Mutating a nanobody against a Methyloceanibacter DUF5333 protein

The surface that the nanobody covered on the DUF5333 domain-containing protein from Methyloceanibacter was mostly helical. It combined a hydrophobic stretch near the N-terminus, the loop that followed, and helices bearing a mix of aromatic, aliphatic and charged side chains. All structures and binding changes described here were computed, and none was checked by experiment.

Target sequence: MRLEARHFGLWGLLVAGAGLMGTQADAAISLAVALKNYYAEYEIVQQCARRSQLTVEDVETAGTAMAAIEKYYFGRDDGLNKAHLKNQAIADKNYSFKILERSGESGFRPYCQMSLNELLRKATEVGTPASTQ

Starting nanobody: QVQLVESGGGLVQAGGSLRLSCAASGYTSSILLMGWYRQAPGKERELVAGIVIYGGGTYYADSVKGRFTISRDNAKNTVYLQMNSLKPEDTAVYYCAAGLRFSPGYKYWGQGTQVTVSS

This is the structural model for those sequences.
């Protein structure tokens, strides 16, 4: 039994069947998935600012971080499909906000701050001259 | 990587109560949802209860509404399932699951804990 991503509605992750995705699976993610996930964090920060949960300054800071992250991943694989990954990231952002609506406004601010912090953390990691990761 | 560890299962008589716990560790900032599934022999795994990590929105399967309560410790990455007025039909392996923020078809699962309700 396997559920496709389109089966994830408002509570899609919780109503999806147990598929063959393993318990506590130890899986390495691809460069494409990793970059897509950071695009999704950036989409979230932008949406958070539209909802007044983050400031314009936060979006500017996130944009600088995202540019550094993007440079890092394209430096590892310049064949990554930017447009495709951004489209997937928008879908992930939309899904996340649909789920958060079940929690009302009390869920948005901590989620928004976490997304900004993750971009900043990763940008610092990839900007360190002694680290390739 | 996220690791989930369940506890609290066991044998209980009909009408009794159990409280399940699920502790998450590892990259817990990737988690958007946590919940409980159950699987009885010969049946598909079914969602029992779930909670949104941010803000605490919940939902329940119709078969458990009013009897089961999911909750989360805000300071911990632990969710609980309080199961009251247990029935023999609640007998199953209960699995904790964590749904991720960005991979909606991808879940982490615990190894499961047996709940057996005797008549």
């Amino acid at each position: 039994m396997r559920l496709e991503a389109r089966h994830f509605g408002l509570w899609g992750l919780l109503v999806a069947g147990a598929g063959l995705m393993g318990t506590q699976a130890d899986a390495a993610i691809s460069l494409a998935v990793a970059l897509k996930n950071y695009y999704a964090e950036y989409e979230i920060v932008q949406q958070c600012a539209r909802r007044s949960q983050l400031t314009v300054e936060d979006v500017e800071t996130a944009g600088t971080a995202m540019a550094a992250i993007e440079k890092y991943y394209f430096g590892r694989d310049d064949g990554l499909n930017k447009a495709h990954l951004k489209n997937q990231a928008i879908a992930d952002k939309n899904y996340s906000f649909k789920i958060l609506e079940r929690s009302g406004e009390s869920g948005f601010r901590p989620y928004c701050q976490m997304s900004l912090n993750e971009l900043l953390r990763k940008a610092t990691e990839v900007g360190t001259p002694a680290s390739t990761q | 990587q996220v690791q989930l560890v369940e506890s609290g299962g066991g044998l209980v008589q009909a009408g009794g109560s159990l409280r399940l716990s699920c502790a998450a560790s590892g990259y817990t900032s990737s988690i958007l949802l946590m919940g409980w599934y159950r699987q009885a022999p010969g049946k598909e795994r079914e969602l029992v209860a779930g909670i949104v990590i941010y803000g605490g929105g919940t939902y329940y399967a119709d078969s458990v509404k009013g009897r089961f309560t999911i909750s989360r410790d805000n300071a911990k990455n632990t969710v609980y399932l309080q199961m009251n007025s247990l029935k023999p039909e609640d007998t199953a392996v209960y699995y904790c699951a964590a749904g991720l923020r960005f991979s909606p078809g991808y879940k982490y699962w615990g190894q499961g804990t047996q709940v057996t309700v005797s008549s």

In the starting model, Leu32 and Leu33 of CDR1 lay against target Ile99, and Tyr54 of CDR2 rested on a patch around target Pro110. In CDR3, Arg101 formed a salt bridge with target Glu41, while Phe102 covered the helix around that glutamate. Framework residues Tyr37 and Leu47 met target Leu14. Each candidate carried a mutation in the nanobody and was compared with the baseline, the best design up to that point.

The first candidate, Tyr59Asp in CDR2, was predicted to improve binding. The tyrosine had leaned on target Trp11. In a shifted pose, the aspartate touched target Leu10 and formed a salt bridge with target Arg102, suggesting that a short acidic side chain suited this spot near a basic residue. Asp59 entered the baseline.

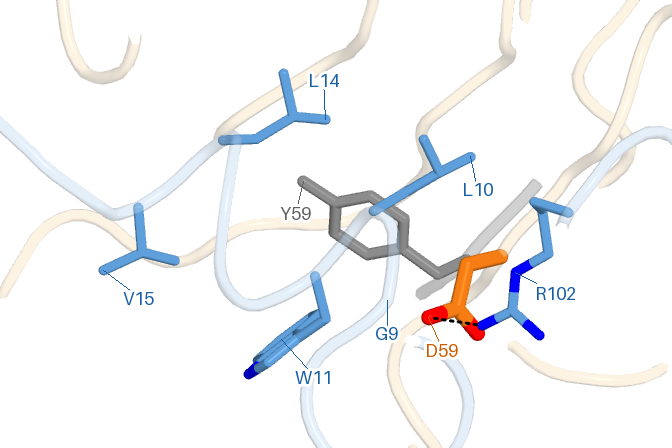
Tyr59Asp near target Leu10, Trp11 and Arg102, with the old side chain gray, the new one orange and target residues blue. Each close-up shows one of several predicted models, with close polar atoms joined by dashes; the text follows the consensus of the predictions, so the two can differ.

Phe102Ile, in CDR3, was predicted to be strongly deleterious. Isoleucine still reached target Asn37, Ala40 and Glu41, but lacked the phenylalanine's contacts with target Ile44 and Asp92 and its backbone hydrogen bond to target Lys36. The pose moved, and binder Arg101 lost its hydrogen bond to target Tyr111. Hydrophobicity apparently could not replace the reach of the ring.

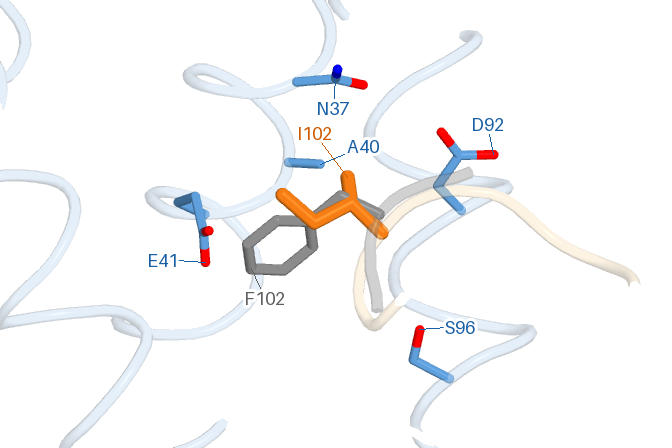
Phe102Ile near target Asn37, Ala40, Glu41 and Asp92, with the old binder overlaid on the new pose.

With Phe102Gly at the same position, the modelled interaction became much weaker. The variant could not be placed reliably, so its contacts were unknown. Removing the side chain that had spanned target Asn37, Ile44 and Asp92 was the likely cause, and Phe102 stayed.

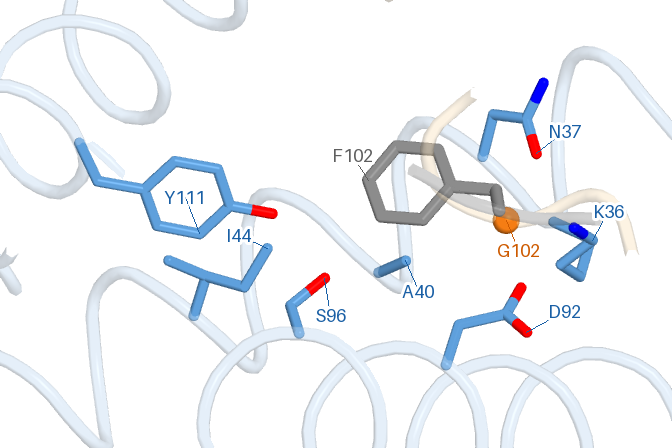
Phe102Gly overlaid on the earlier pose, beside target Lys36, Asn37, Ile44 and Asp92.

Tyr54Asp, in CDR2, was predicted to destabilize the complex severely. The tyrosine had covered target Leu100, Gly107, Pro110, Tyr111 and Met114, with a backbone hydrogen bond to target Ser103. No dependable pose emerged for the aspartate, but a small charged group was plausibly a poor match for this largely nonpolar patch.

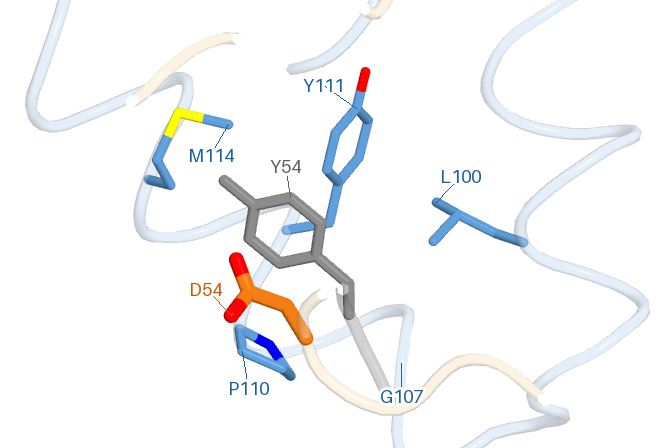
Tyr54Asp overlaid on the earlier pose, among target Leu100, Pro110, Tyr111 and Met114.

The CDR3 mutation Gly105Arg was predicted to be beneficial. Glycine had only grazed target Ala16, whereas arginine formed a salt bridge with target Asp92 and lay against target Tyr95. Binder Ser103 also gained backbone hydrogen bonds to target Lys36 and Asp92, although binder Pro104 left target Tyr95. A long, positive side chain seemed well suited to an acid beside an aromatic ring. Arg105 joined Asp59 in the baseline.

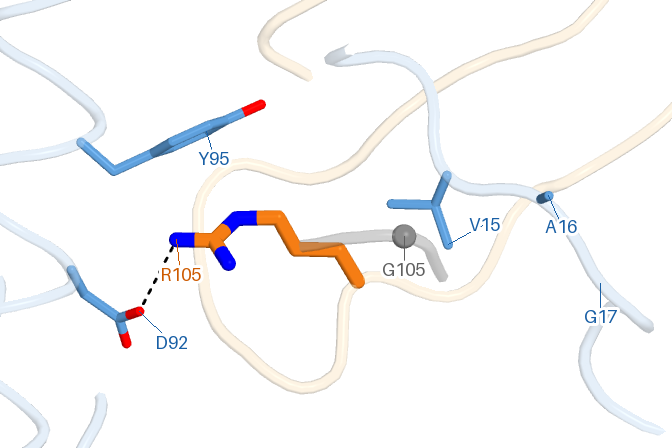
Gly105Arg with target Ala16, Asp92 and Tyr95.

Next door, Tyr106Phe was predicted to impair binding. Without its hydroxyl, the ring contacted target Trp11 instead of target Leu20. Binder Asp59 lost its own contact with that tryptophan, and binder Lys107 lost its packing and hydrogen bond with target Val15. These indirect losses may have outweighed the new aromatic contact.

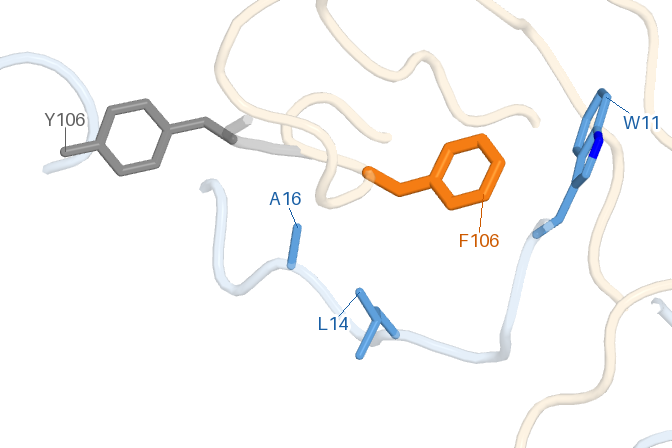
Tyr106Phe near target Trp11, Leu14 and Ala16, with the old binder overlaid on the new pose.

Gly56Leu, in CDR2, weakened the modelled interaction. Like the glycine, the leucine hardly reached target Ser103, and elsewhere binder Lys107 gained a contact with target Leu14. The contacts did not explain the result, though the loop may have needed the backbone freedom of glycine.

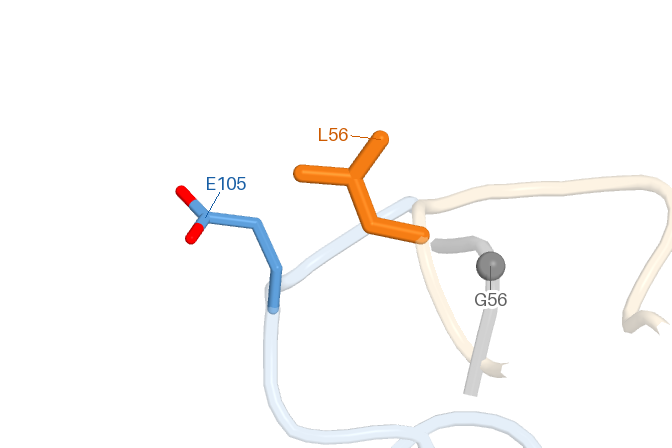
Gly56Leu beside target Glu105.

Asp59Gln revisited an earlier CDR2 position and was predicted to impair binding greatly. In this baseline, the aspartate lay against target Leu10 and Trp11 and hydrogen-bonded to the latter. Glutamine merely brushed them, and the pose shifted. Aspartate had now outperformed both tyrosine and glutamine, perhaps through its shortness or charge, although its earlier salt bridge was absent from this baseline.

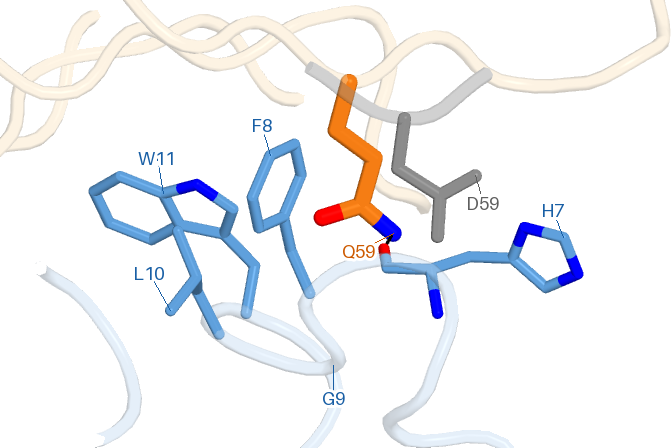
Asp59Gln with target Gly9, Leu10 and Trp11.

For Gly99Glu, in CDR3, the prediction was a large destabilization of the complex. Glycine had scarcely met target Leu14, and glutamate made only marginal contact with target Leu13 and Leu14. The nanobody moved, separating its Tyr54 from target Ser103, Gly107 and Pro110. Added bulk and charge beside the leucines probably disturbed the wider fit.

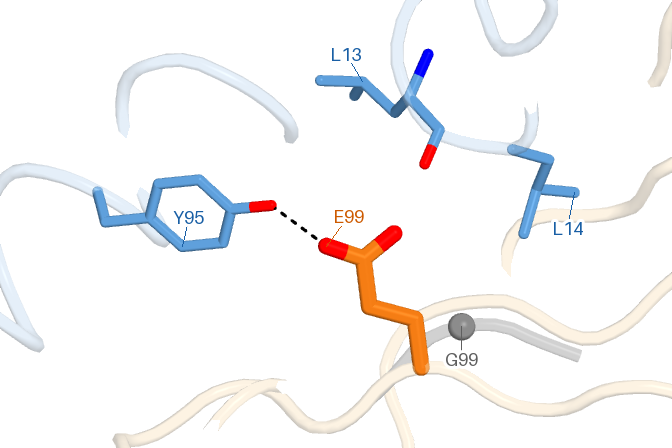
Gly99Glu near target Leu13, Leu14 and Tyr95.

Gly56Tyr, in CDR2, was predicted to be highly deleterious. Where glycine had made almost no contact, tyrosine gained a backbone hydrogen bond to target Glu105. In the altered pose, however, binder Val52 left target Ile99 and binder Tyr54 lost its backbone hydrogen bond to target Ser103. Together with the leucine result, this suggested that the position tolerated bulk poorly.

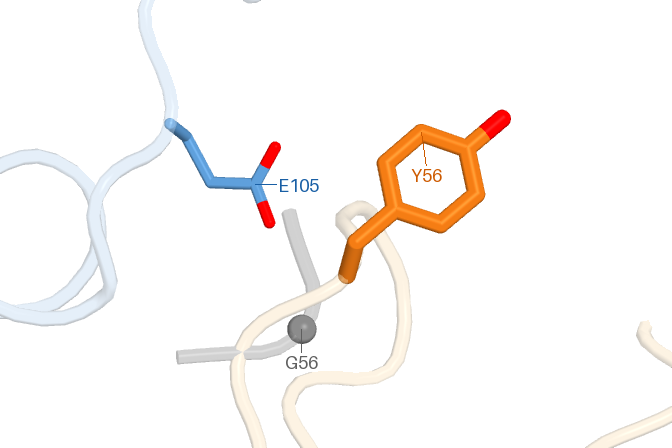
Gly56Tyr beside target Glu105.

The neighboring mutation Gly57Glu was predicted to destabilize the complex. Glycine had only skimmed the surface, while glutamate made a salt bridge with target Arg102 and hydrogen bonds with target Ser103. Over in CDR3, though, the binder's own Ser103 lost its hydrogen bonds to target Lys36 and Asp92. The local gains may have been offset by that distant cost.

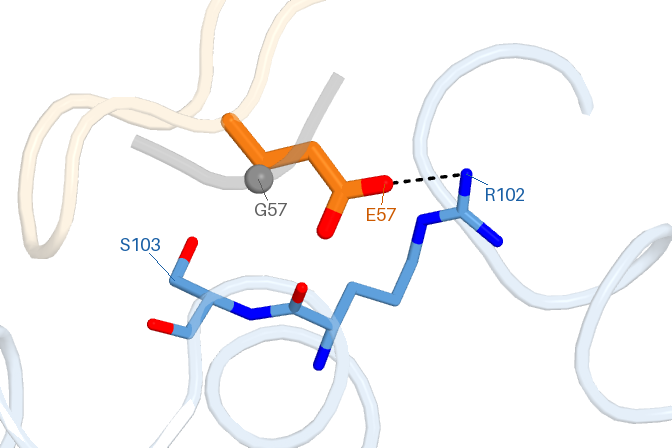
Gly57Glu with target Arg102 and Ser103.

Gly55Leu, in the same loop, made the modelled interaction far weaker. Leucine reached target Glu105 and Phe108, where glycine had contributed little contact. As with Gly56Tyr, the pose changed, binder Val52 left target Ile99, and binder Tyr54 lost its bond to target Ser103. The glycine run appeared to help seat CDR2, and it was retained.

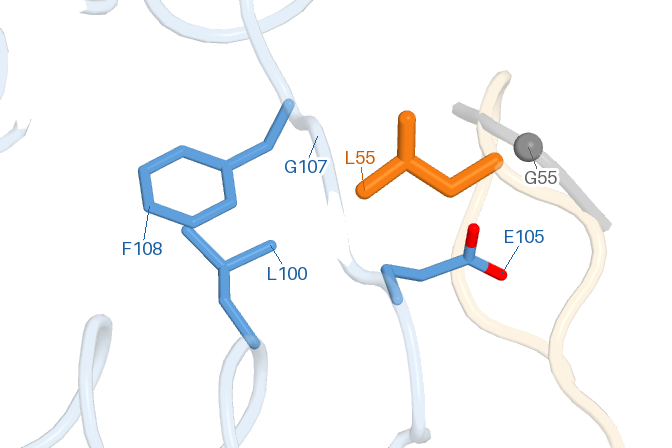
Gly55Leu near target Glu105, Gly107 and Phe108, with the old binder overlaid on the new pose.

In CDR1, Leu33Phe was predicted to stabilize the complex. Leucine had contacted target Leu13, Leu14 and Ile99, and phenylalanine kept Leu14 and Ile99. Elsewhere, binder Tyr27 gained packing and a hydrogen bond with target Glu118, while binder Arg101 lost its hydrogen bond to target Tyr111. The ring may have filled the hydrophobic space better, though the contacts alone did not settle this. Phe33 was carried forward with Asp59 and Arg105.

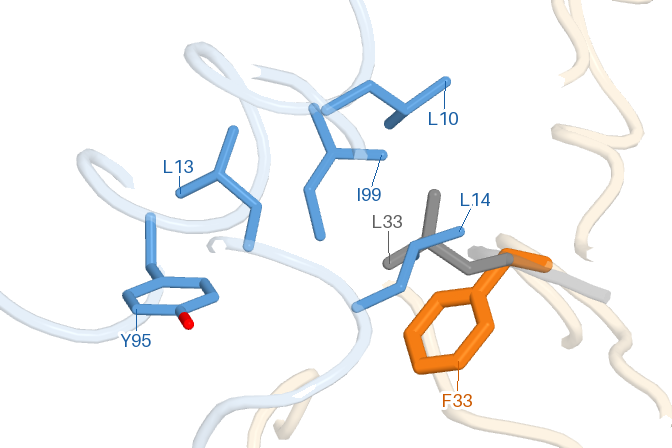
Leu33Phe among target Leu13, Leu14 and Ile99.

Pro104Tyr, in CDR3, was predicted to be deleterious. Proline had nestled against target Asp92, Tyr95 and Ser96, of which the tyrosine kept only Tyr95. The pose shifted, and binder Tyr27 parted from target Glu118. The compact proline ring seemed to fit this helix more closely.

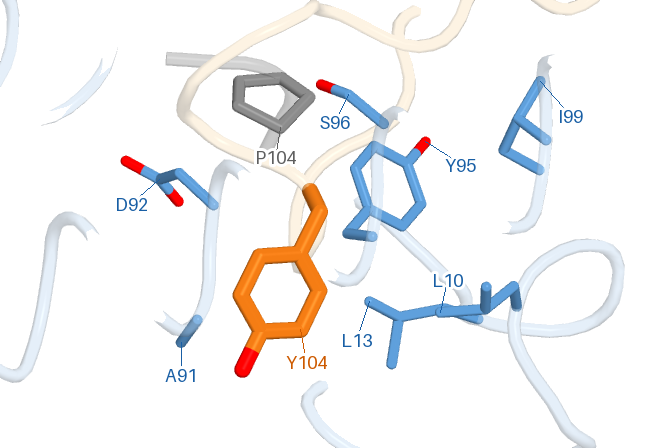
Pro104Tyr with target Asp92, Tyr95 and Ser96.

Pro104Lys was predicted to impair binding sharply. Lysine likewise touched only target Tyr95. Binder Phe102 gained packing, but binder Leu32 lost target Ser96 and Tyr111, and binder Phe33 lost target Ile99. Both replacements were consistent with proline holding CDR3 in a useful shape.

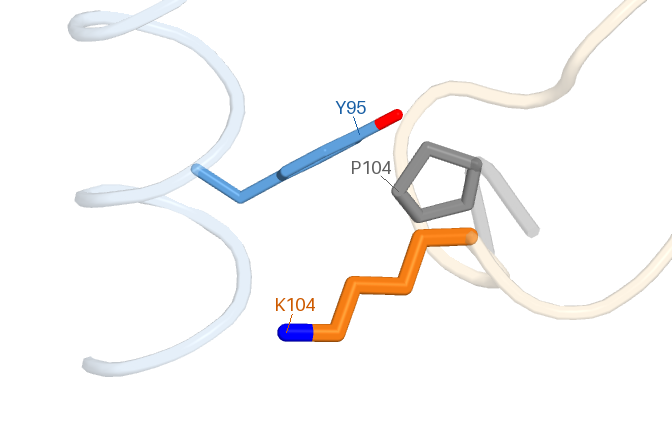
Pro104Lys beside target Tyr95, with the old binder overlaid on the new pose.

Arg105Gly restored the starting residue in CDR3, and the modelled interaction got weaker. The salt bridge with target Asp92 disappeared, contact with target Tyr95 became marginal, and the pose moved. Binder Asp59 regained its salt bridge with target Arg102, apparently without compensating. This reversal supported the value of Arg105 with Phe33 present as well.

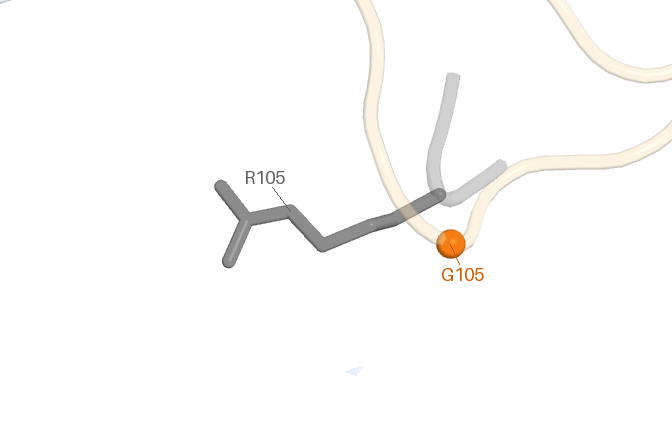
Arg105Gly with the old binder overlaid on the new pose and no target residue near enough to draw.

The best design overall combined Leu33Phe, Tyr59Asp and Gly105Arg. It was predicted to bind far better than the starting nanobody, and its interface was modelled with confidence.

Final nanobody: QVQLVESGGGLVQAGGSLRLSCAASGYTSSILFMGWYRQAPGKERELVAGIVIYGGGTDYADSVKGRFTISRDNAKNTVYLQMNSLKPEDTAVYYCAAGLRFSPRYKYWGQGTQVTVSS

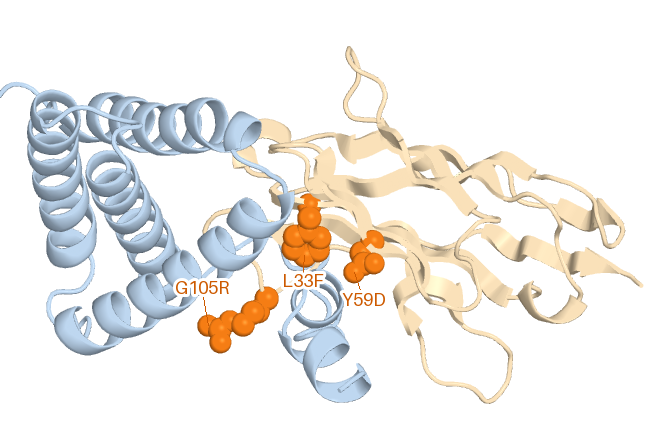
The whole final complex, with the target pale blue, the nanobody pale orange, and the Phe33, Asp59 and Arg105 side chains as orange spheres.

For this target, the predictions favored aromatic rings at key binder positions: Phe33 against target Leu14 and Ile99, Tyr54 on the patch around target Pro110 and Tyr111, and Phe102 along target Asn37 and Glu41. They also favored a long basic side chain, Arg105, facing target Asp92 and Tyr95, and a short acidic one, Asp59, beside target Leu10 and Trp11. Binder Arg101 paired with target Glu41 in both the starting and final models, though no candidate tested it.

The predictions further favored keeping the nanobody's compact Pro104, the hydroxyl of Tyr106, and the glycines at positions 55, 56, 57 and 99. They argued against removing the rings at binder positions 54 and 102, and against putting the bulky or acidic side chains tried here in place of those glycines, even when doing so added an attractive local contact.